The target is a DUF3052 domain-containing protein.

Target sequence: MSATADHAEERTNPAARLGFEPGQVVQEIGYDDDVEQELREDIEAVIGQELVDEDYDDVADVVVLWFRDEDGDLTDALVDAIGLIEEGGQIWLMTPKTGRDGYIEPSDINEAAQTAGLSQTRSINAGKDWVGSRLVSPKAGKPKR

Starting minibinder sequence: MVDYENMSKEERRKLKQKLFDKMYRLIGPELFREVMEKGKEAKEEDPEFEADYINDVIEIFENKGKTPEEYYKMFIEAIEEQMAARRRQ

The two are predicted to dock like this:
């Protein structure tokens, strides 16, 4: 409840509270004109560099995946994202809120994550139109490469 | 000027990422949301709107030294002019 504590917490970057850290490489998949731009800028401010795009050809610490129902098969997208992260890395899956175009039922998100071999550890409000789901590999704890 | 209609979906998304990042930084979150909502309405009315608007945005960026409100008005006016022209045909 940092927004109600005092003015010092008002200045704290929300992306830091989500666990983004200076120096991380964060790859963004599924950008389009509907994304939550303020969150993207907050993440960049914390990590100290721009998000890398789909052309990035090395492993990332985190993948931010913007995914709408019309984008295709969620399970396939999550499997692809696993191939982009370092072992022990994480995926932030961003999906539209209830009532928005491209909405995906939570049960479908859970099913896709389980099928891809991922565990959901958090669900957060990622802006006016988006929900964020933090997904991690069960093999967490191996050294990053 | 870019040839947006001949770009792949991936190329269009990458171009939009760069242009809209810049727009956001120029006009801030509240004005940016207003521009994007108006552009969404225009694109829903006529999907071909986007190709012309993207080039208008590129041209607007060539205008230096504007305030956030001045850039906002330029983006909004570009959308409104495109919508008005299409409705008259």
């Amino acid at each position: 409840m940092s927004a109600t504590a005092d003015h010092a917490e008002e200045r704290t970057n929300p992306a830091a509270r989500l666990g983004f850290e200076p120096g991380q490489v964060v790859q963004e998949i599924g950008y389009d004109d509907d994304v939550e731009q303020e969150l993207r800028e907050d993440i960049e401010a914390v990590i100290g560099q721009e998000l890398v795009d789909e052309d990035y050809d090395d492993v990332a610490d985190v993948v931010v995946l913007w995914f709408r129902d019309e984008d295709g098969d969620l399970t396939d997208a999550l499997v692809d994202a696993i191939g982009l992260i370092e072992e022990g890395g994480q995926i932030w899956l961003m999906t539209p809120k209830t009532g928005r175009d491209g909405y995906i039922e939570p049960s479908d998100i859970n099913e896709a994550a389980q099928t891809a071999g991922l565990s959901q550890t958090r669900s957060i409000n990622a802006g006016k139109d988006w929900v964020g789901s933090r997904l991690v590999s069960p093999k967490a704890g191996k050294p990053k490469r | 000027m870019v040839d947006y209609e001949n770009m792949s979906k991936e190329e269009r998304r990458k171009l939009k990422q760069k242009l809209f990042d810049k727009m956001y930084r120029l006009i801030g979150p509240e004005l940016f949301r207003e521009v994007m909502e108006k552009g969404k309405e225009a694109k829903e009315e006529d999907p071909e709107f986007e190709a012309d608007y993207i080039n208008d945005v590129i041209e607007i960026f060539e205008n230096k030294g504007k305030t956030p409100e001045e850039y906002y008005k330029m983006f909004i006016e570009a959308i409104e002019e495109q919508m008005a022209a299409r409705r008259r045909q």

All structures and binding effects described here are computed predictions that only experiment could confirm.

The first step changes Pro29 to Arg in helix 2 of the binder, where the proline has no stable contact with the target. When this edit enters the starting design, predicted binding improves. Arg29 lies against target Glu38 and forms salt bridges with Glu38 and Asp42, which suggests that a long cationic side chain reaches an acidic patch that proline cannot. This variant becomes the reference, the best design so far, on which new edits are made and judged.

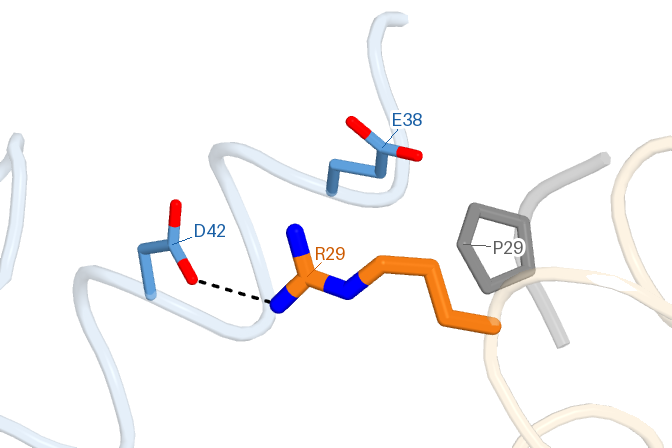
Pro29 to Arg beside target Glu38 and Asp42, with the old side chain gray, the new one orange and target residues blue. Throughout, dashed lines are the polar contacts of just the one model drawn; the text follows the consensus of the predictions, so the two can differ.

Next comes Gln17 to Tyr in binder helix 1. The glutamine hydrogen-bonds to target Glu28 and rests against Tyr31. The edit is expected to lower affinity. Tyrosine still meets target Tyr31 but loses the bond to Glu28, and aromatic contact apparently cannot replace that polar link. Gln17 stays.

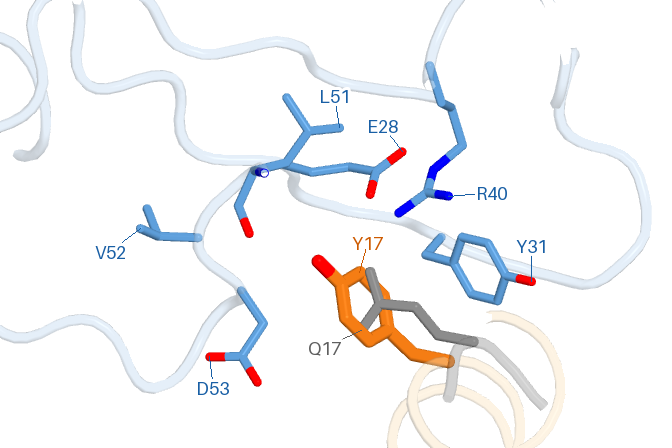
Gln17 to Tyr near target Glu28, Tyr31 and Asp53.

Arg29 to His replaces the binder residue paired with target Glu38 and Asp42. According to the structural model, this decreases binding. Histidine finds no lasting partner, probably because it is shorter and mostly uncharged, and binder Arg33 also loses its salt bridge to target Glu38. The reference keeps arginine.

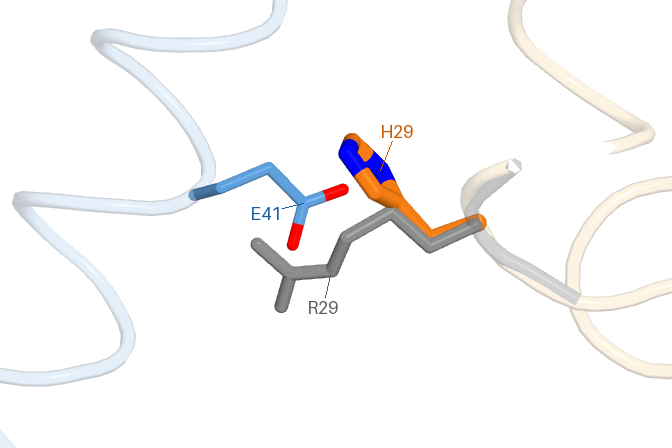
Arg29 to His near target Glu41, with the old binder superposed on the new pose.

Lys16 to His alters a helix 1 residue that forms salt bridges with Asp32 and Asp33 in a target loop. With this edit, predicted binding weakens sharply. Histidine offers only a hydrogen bond to Asp32, so the likely cost is the charge shared between the neighboring aspartates. New salt bridges from binder Lys18 do not compensate, and the edit is dropped.

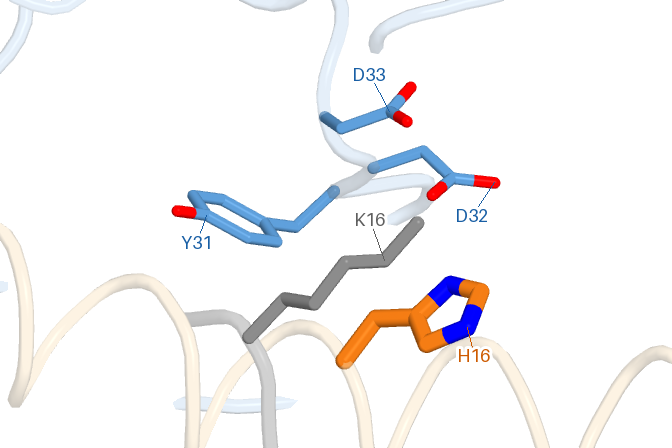
Lys16 to His beside target Tyr31, Asp32 and Asp33.

Met36 to Trp changes a helix 2 residue that only grazes target Asp33. The variant is predicted to bind much better. The broad indole covers target Asp33, Val35 and Gln37, plausibly filling space that methionine leaves open. Salt bridges also appear from binder Arg29 to target Glu41 and from binder Lys40 to target Asp129. This design becomes the reference.

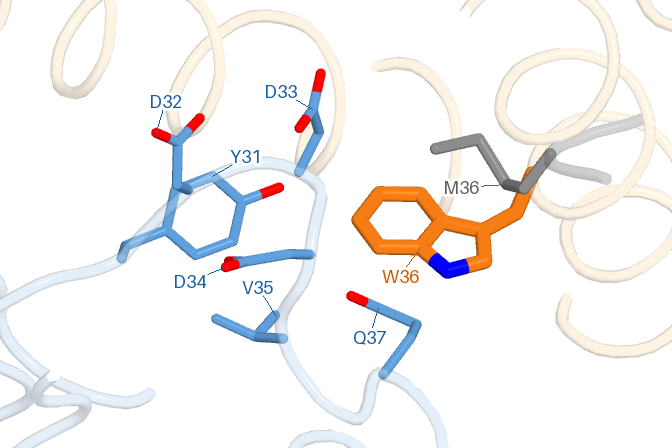
Met36 to Trp beside target Asp33, Val35 and Gln37.

Tyr24 to Arg replaces a helix 1 ring that leans on target Glu41. When it is introduced into the reference, modelled binding holds about steady. Arginine pairs with target Glu41 and Glu44 but approaches the target's positive Arg40, while binder Arg29 and Arg33 lose their respective bridges to target Asp42 and Glu38. Gains and losses seem to cancel, and Tyr24 remains.

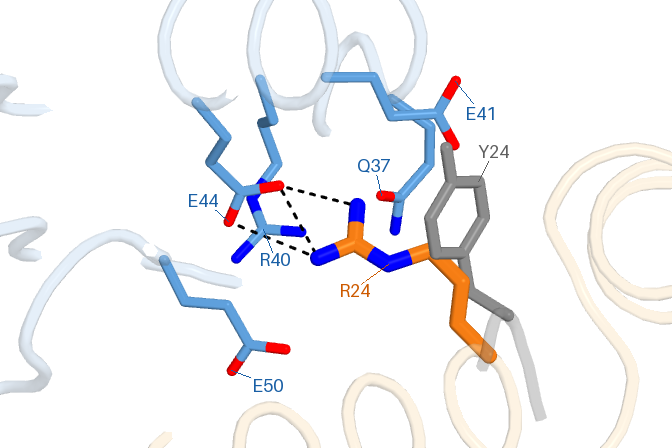
Tyr24 to Arg near target Arg40, Glu41 and Glu44.

The next step is Arg13 to Asn in helix 1. The arginine lies against target Tyr31 and Asp32 and forms salt bridges with Asp32 and Asp71, close to the target's Arg68. The edit is expected to lower affinity greatly. Asparagine touches Asp32 and hydrogen-bonds to the Tyr31 backbone, but the lost ion pairs appear to outweigh this and any relief from repulsion. Arg13 is retained.

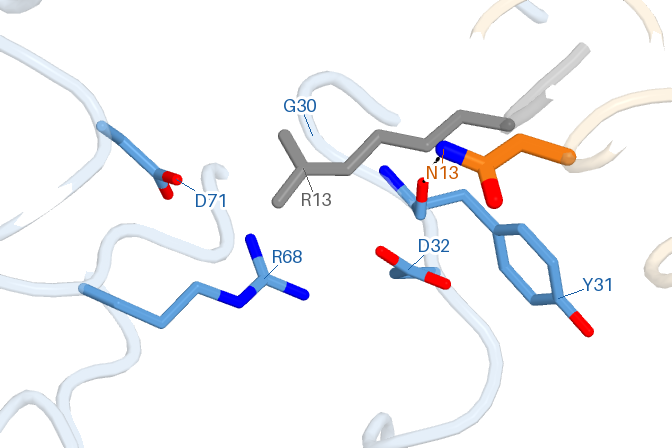
Arg13 to Asn among target Tyr31, Asp32, Arg68 and Asp71.

Lys14 to Ile changes the adjacent binder residue, which pairs with target Asp55. In the model, binding decreases steeply. Isoleucine rests against target Glu54 instead, and a hydrocarbon is probably a poor substitute for a countercharge on so acidic a surface. The lysine stays.

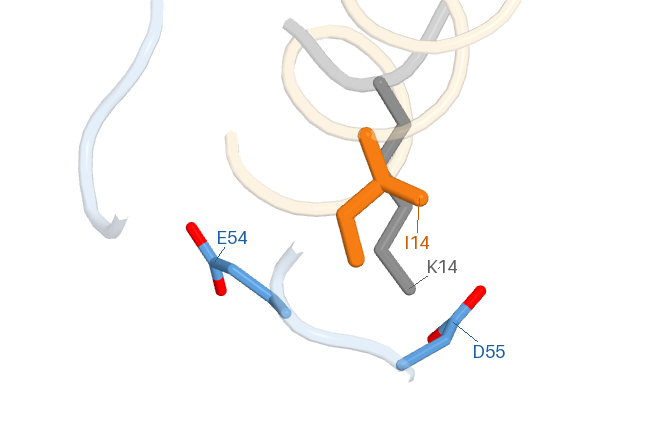
Lys14 to Ile beside target Glu54 and Asp55.

Phe32 to Leu alters a helix 2 residue that sits against target Gln37. With leucine, computed binding weakens greatly. The smaller side chain makes no persistent target contact, and binder Trp36 parts from target Val35. The ring may both cover Gln37 and help seat the rest of helix 2. The reference is unchanged.

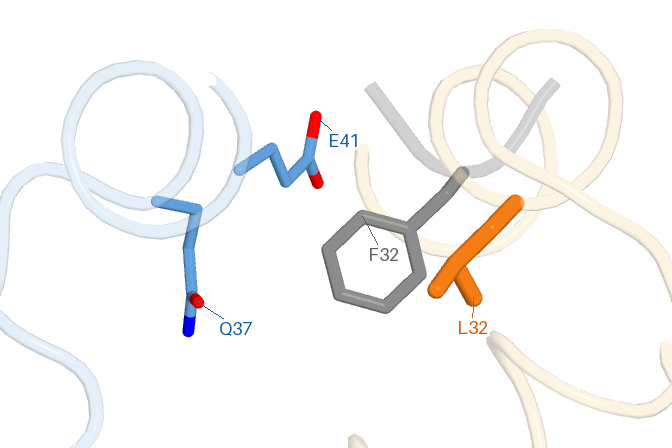
Phe32 to Leu near target Gln37 and Glu41.

Lys40 to Asn, further along helix 2, replaces the salt-bridge partner of target Asp129. This variant is predicted to bind less well. Asparagine hydrogen-bonds to the backbone of target Asp33, while binder Lys16 loses its close fit against that residue. The neutral bond seems worth less than what it replaces, and Lys40 is kept.

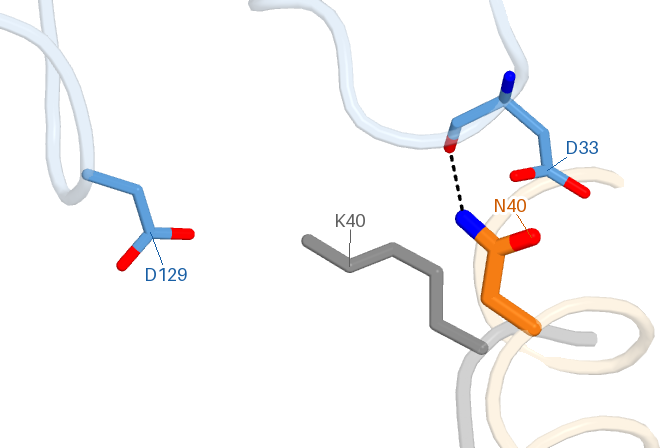
Lys40 to Asn near target Asp33 and Asp129.

Lys16 to Arg returns to the binder lysine that spans target Asp32 and Asp33. When the reference takes this edit, predicted binding declines sharply. Arginine pairs with Asp32 but, like histidine, misses Asp33. Charge alone therefore seems insufficient, and lysine's compact ammonium group may fit here better than a flat guanidinium. The edit is discarded.

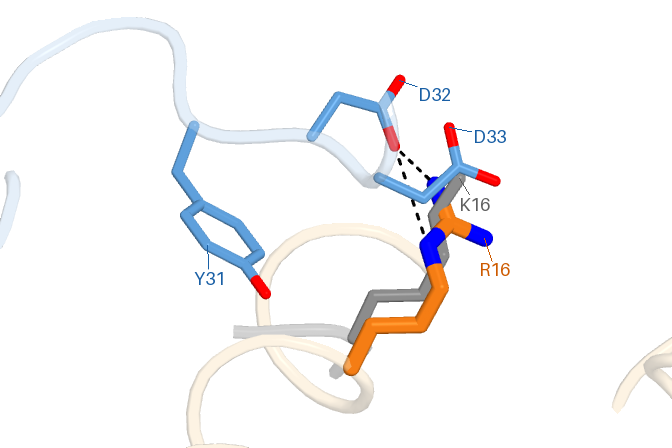
Lys16 to Arg beside target Tyr31, Asp32 and Asp33.

Arg29 to Asn changes the binder residue that now forms salt bridges with target Glu41 and Asp42. It is expected to reduce affinity severely. The variant cannot be placed reliably on the target, so no contacts explain the result, although a need for reach and charge would also fit proline and histidine. Arg29 stays.

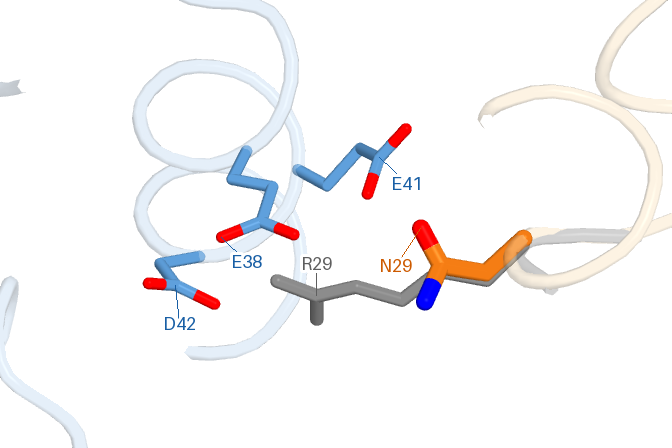
Arg29 to Asn near target Glu38, Glu41 and Asp42, with the variant superposed on the earlier design's pose.

Gln17 to Tyr is now tried in the binder carrying Trp36, where the glutamine still contacts target Glu28 and Tyr31. According to the model, binding decreases greatly. Tyrosine lies against target Tyr31 and Asp53 but again leaves Glu28 unpartnered, and binder Asp21 loses its salt bridge to target Arg40. Both losses probably contribute, and the edit is set aside.

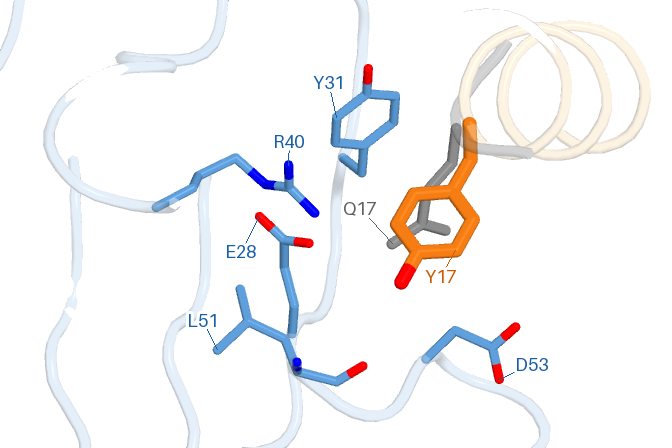
Gln17 to Tyr among target Glu28, Tyr31, Arg40 and Asp53.

Lys16 to Gly removes the binder side chain paired with target Asp32 and Asp33. With glycine, predicted binding is far weaker. The model gives no trustworthy arrangement of the complex, but the missing charge and glycine's tendency to loosen helices are plausible causes. Lys16 remains.

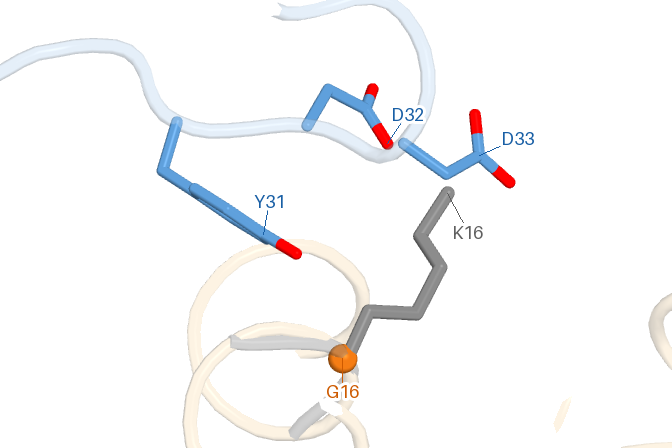
Lys16 to Gly near target Tyr31, Asp32 and Asp33, with the variant superposed on the earlier design's pose.

Gln17 to Arg changes the binder glutamine that bonds to target Glu28 and touches Tyr31. The variant is predicted to bind better. Arginine keeps the Tyr31 contact, forms salt bridges with target Glu28 and Asp53, and hydrogen-bonds to the backbone of target Leu51. Unlike tyrosine, it preserves a polar link to Glu28, and its added bonds apparently outweigh the nearness of target Arg40. This design becomes the reference.

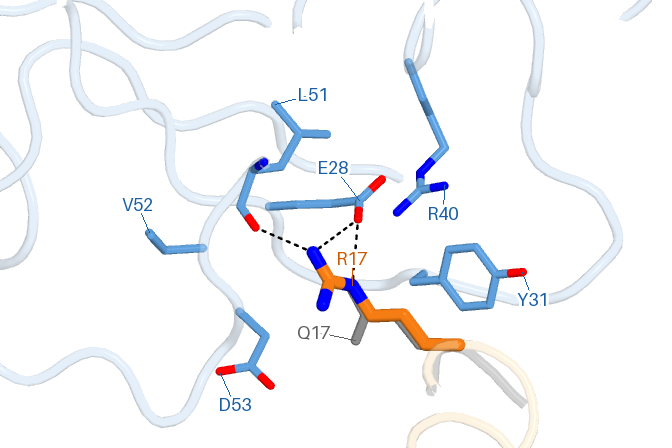
Gln17 to Arg among target Glu28, Tyr31, Arg40, Leu51 and Asp53.

Asp21 to Glu lengthens a helix 1 residue paired with target Arg40. When this edit is introduced, computed binding declines steeply. The salt bridge survives, but the carboxylate now approaches target Glu44 and Glu50, making repulsion a likely cause. Binder Trp36 also loses contact with target Val35. Asp21 is retained.

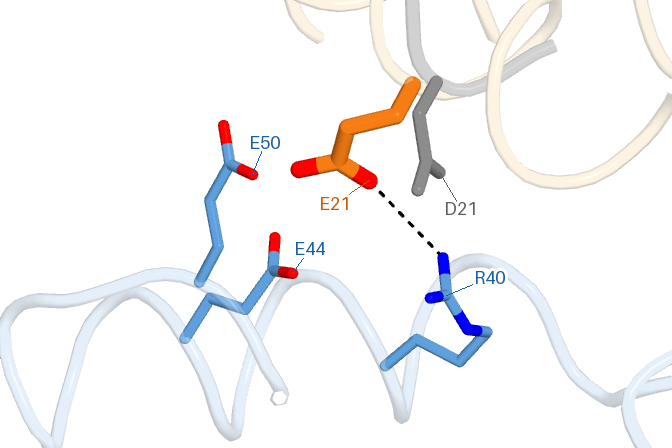
Asp21 to Glu near target Arg40, Glu44 and Glu50.

The best design overall combines Pro29 to Arg, Met36 to Trp and Gln17 to Arg. Its interface is modelled with confidence, and it is predicted to bind far better than the starting design.

Final sequence: MVDYENMSKEERRKLKRKLFDKMYRLIGRELFREVWEKGKEAKEEDPEFEADYINDVIEIFENKGKTPEEYYKMFIEAIEEQMAARRRQ

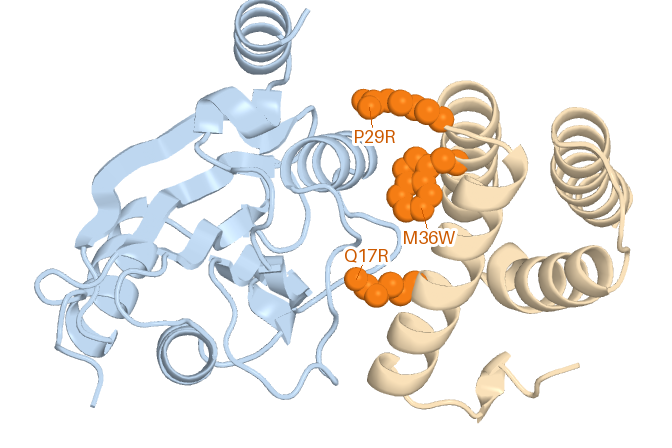
The final complex, with the target pale blue, the binder pale orange and the side chains that differ from the start as orange spheres.

For this acidic site, the predictions favor a binder with precisely placed positive charges. On helix 1, they favor Arg13 for target Asp32 and Asp71, Lys14 for target Asp55, lysine in particular at position 16 for target Asp32 and Asp33, and Arg17 for target Glu28 and Asp53. The short Asp21 suits target Arg40, while position 24 accepts tyrosine or arginine. On helix 2, they favor Arg29 for target Glu41 and Asp42, with the aromatic Phe32 and Trp36 covering the surface around target Gln37. Lysine is preferred to asparagine at binder position 40, although its bridge to target Asp129 is not evident in the final complex.

The predictions argue against trading these cations for shorter neutral residues, or placing tyrosine at binder position 17. They also disfavor seemingly conservative edits that alter reach or shape, as Lys16 to Arg, Asp21 to Glu and Phe32 to Leu all do.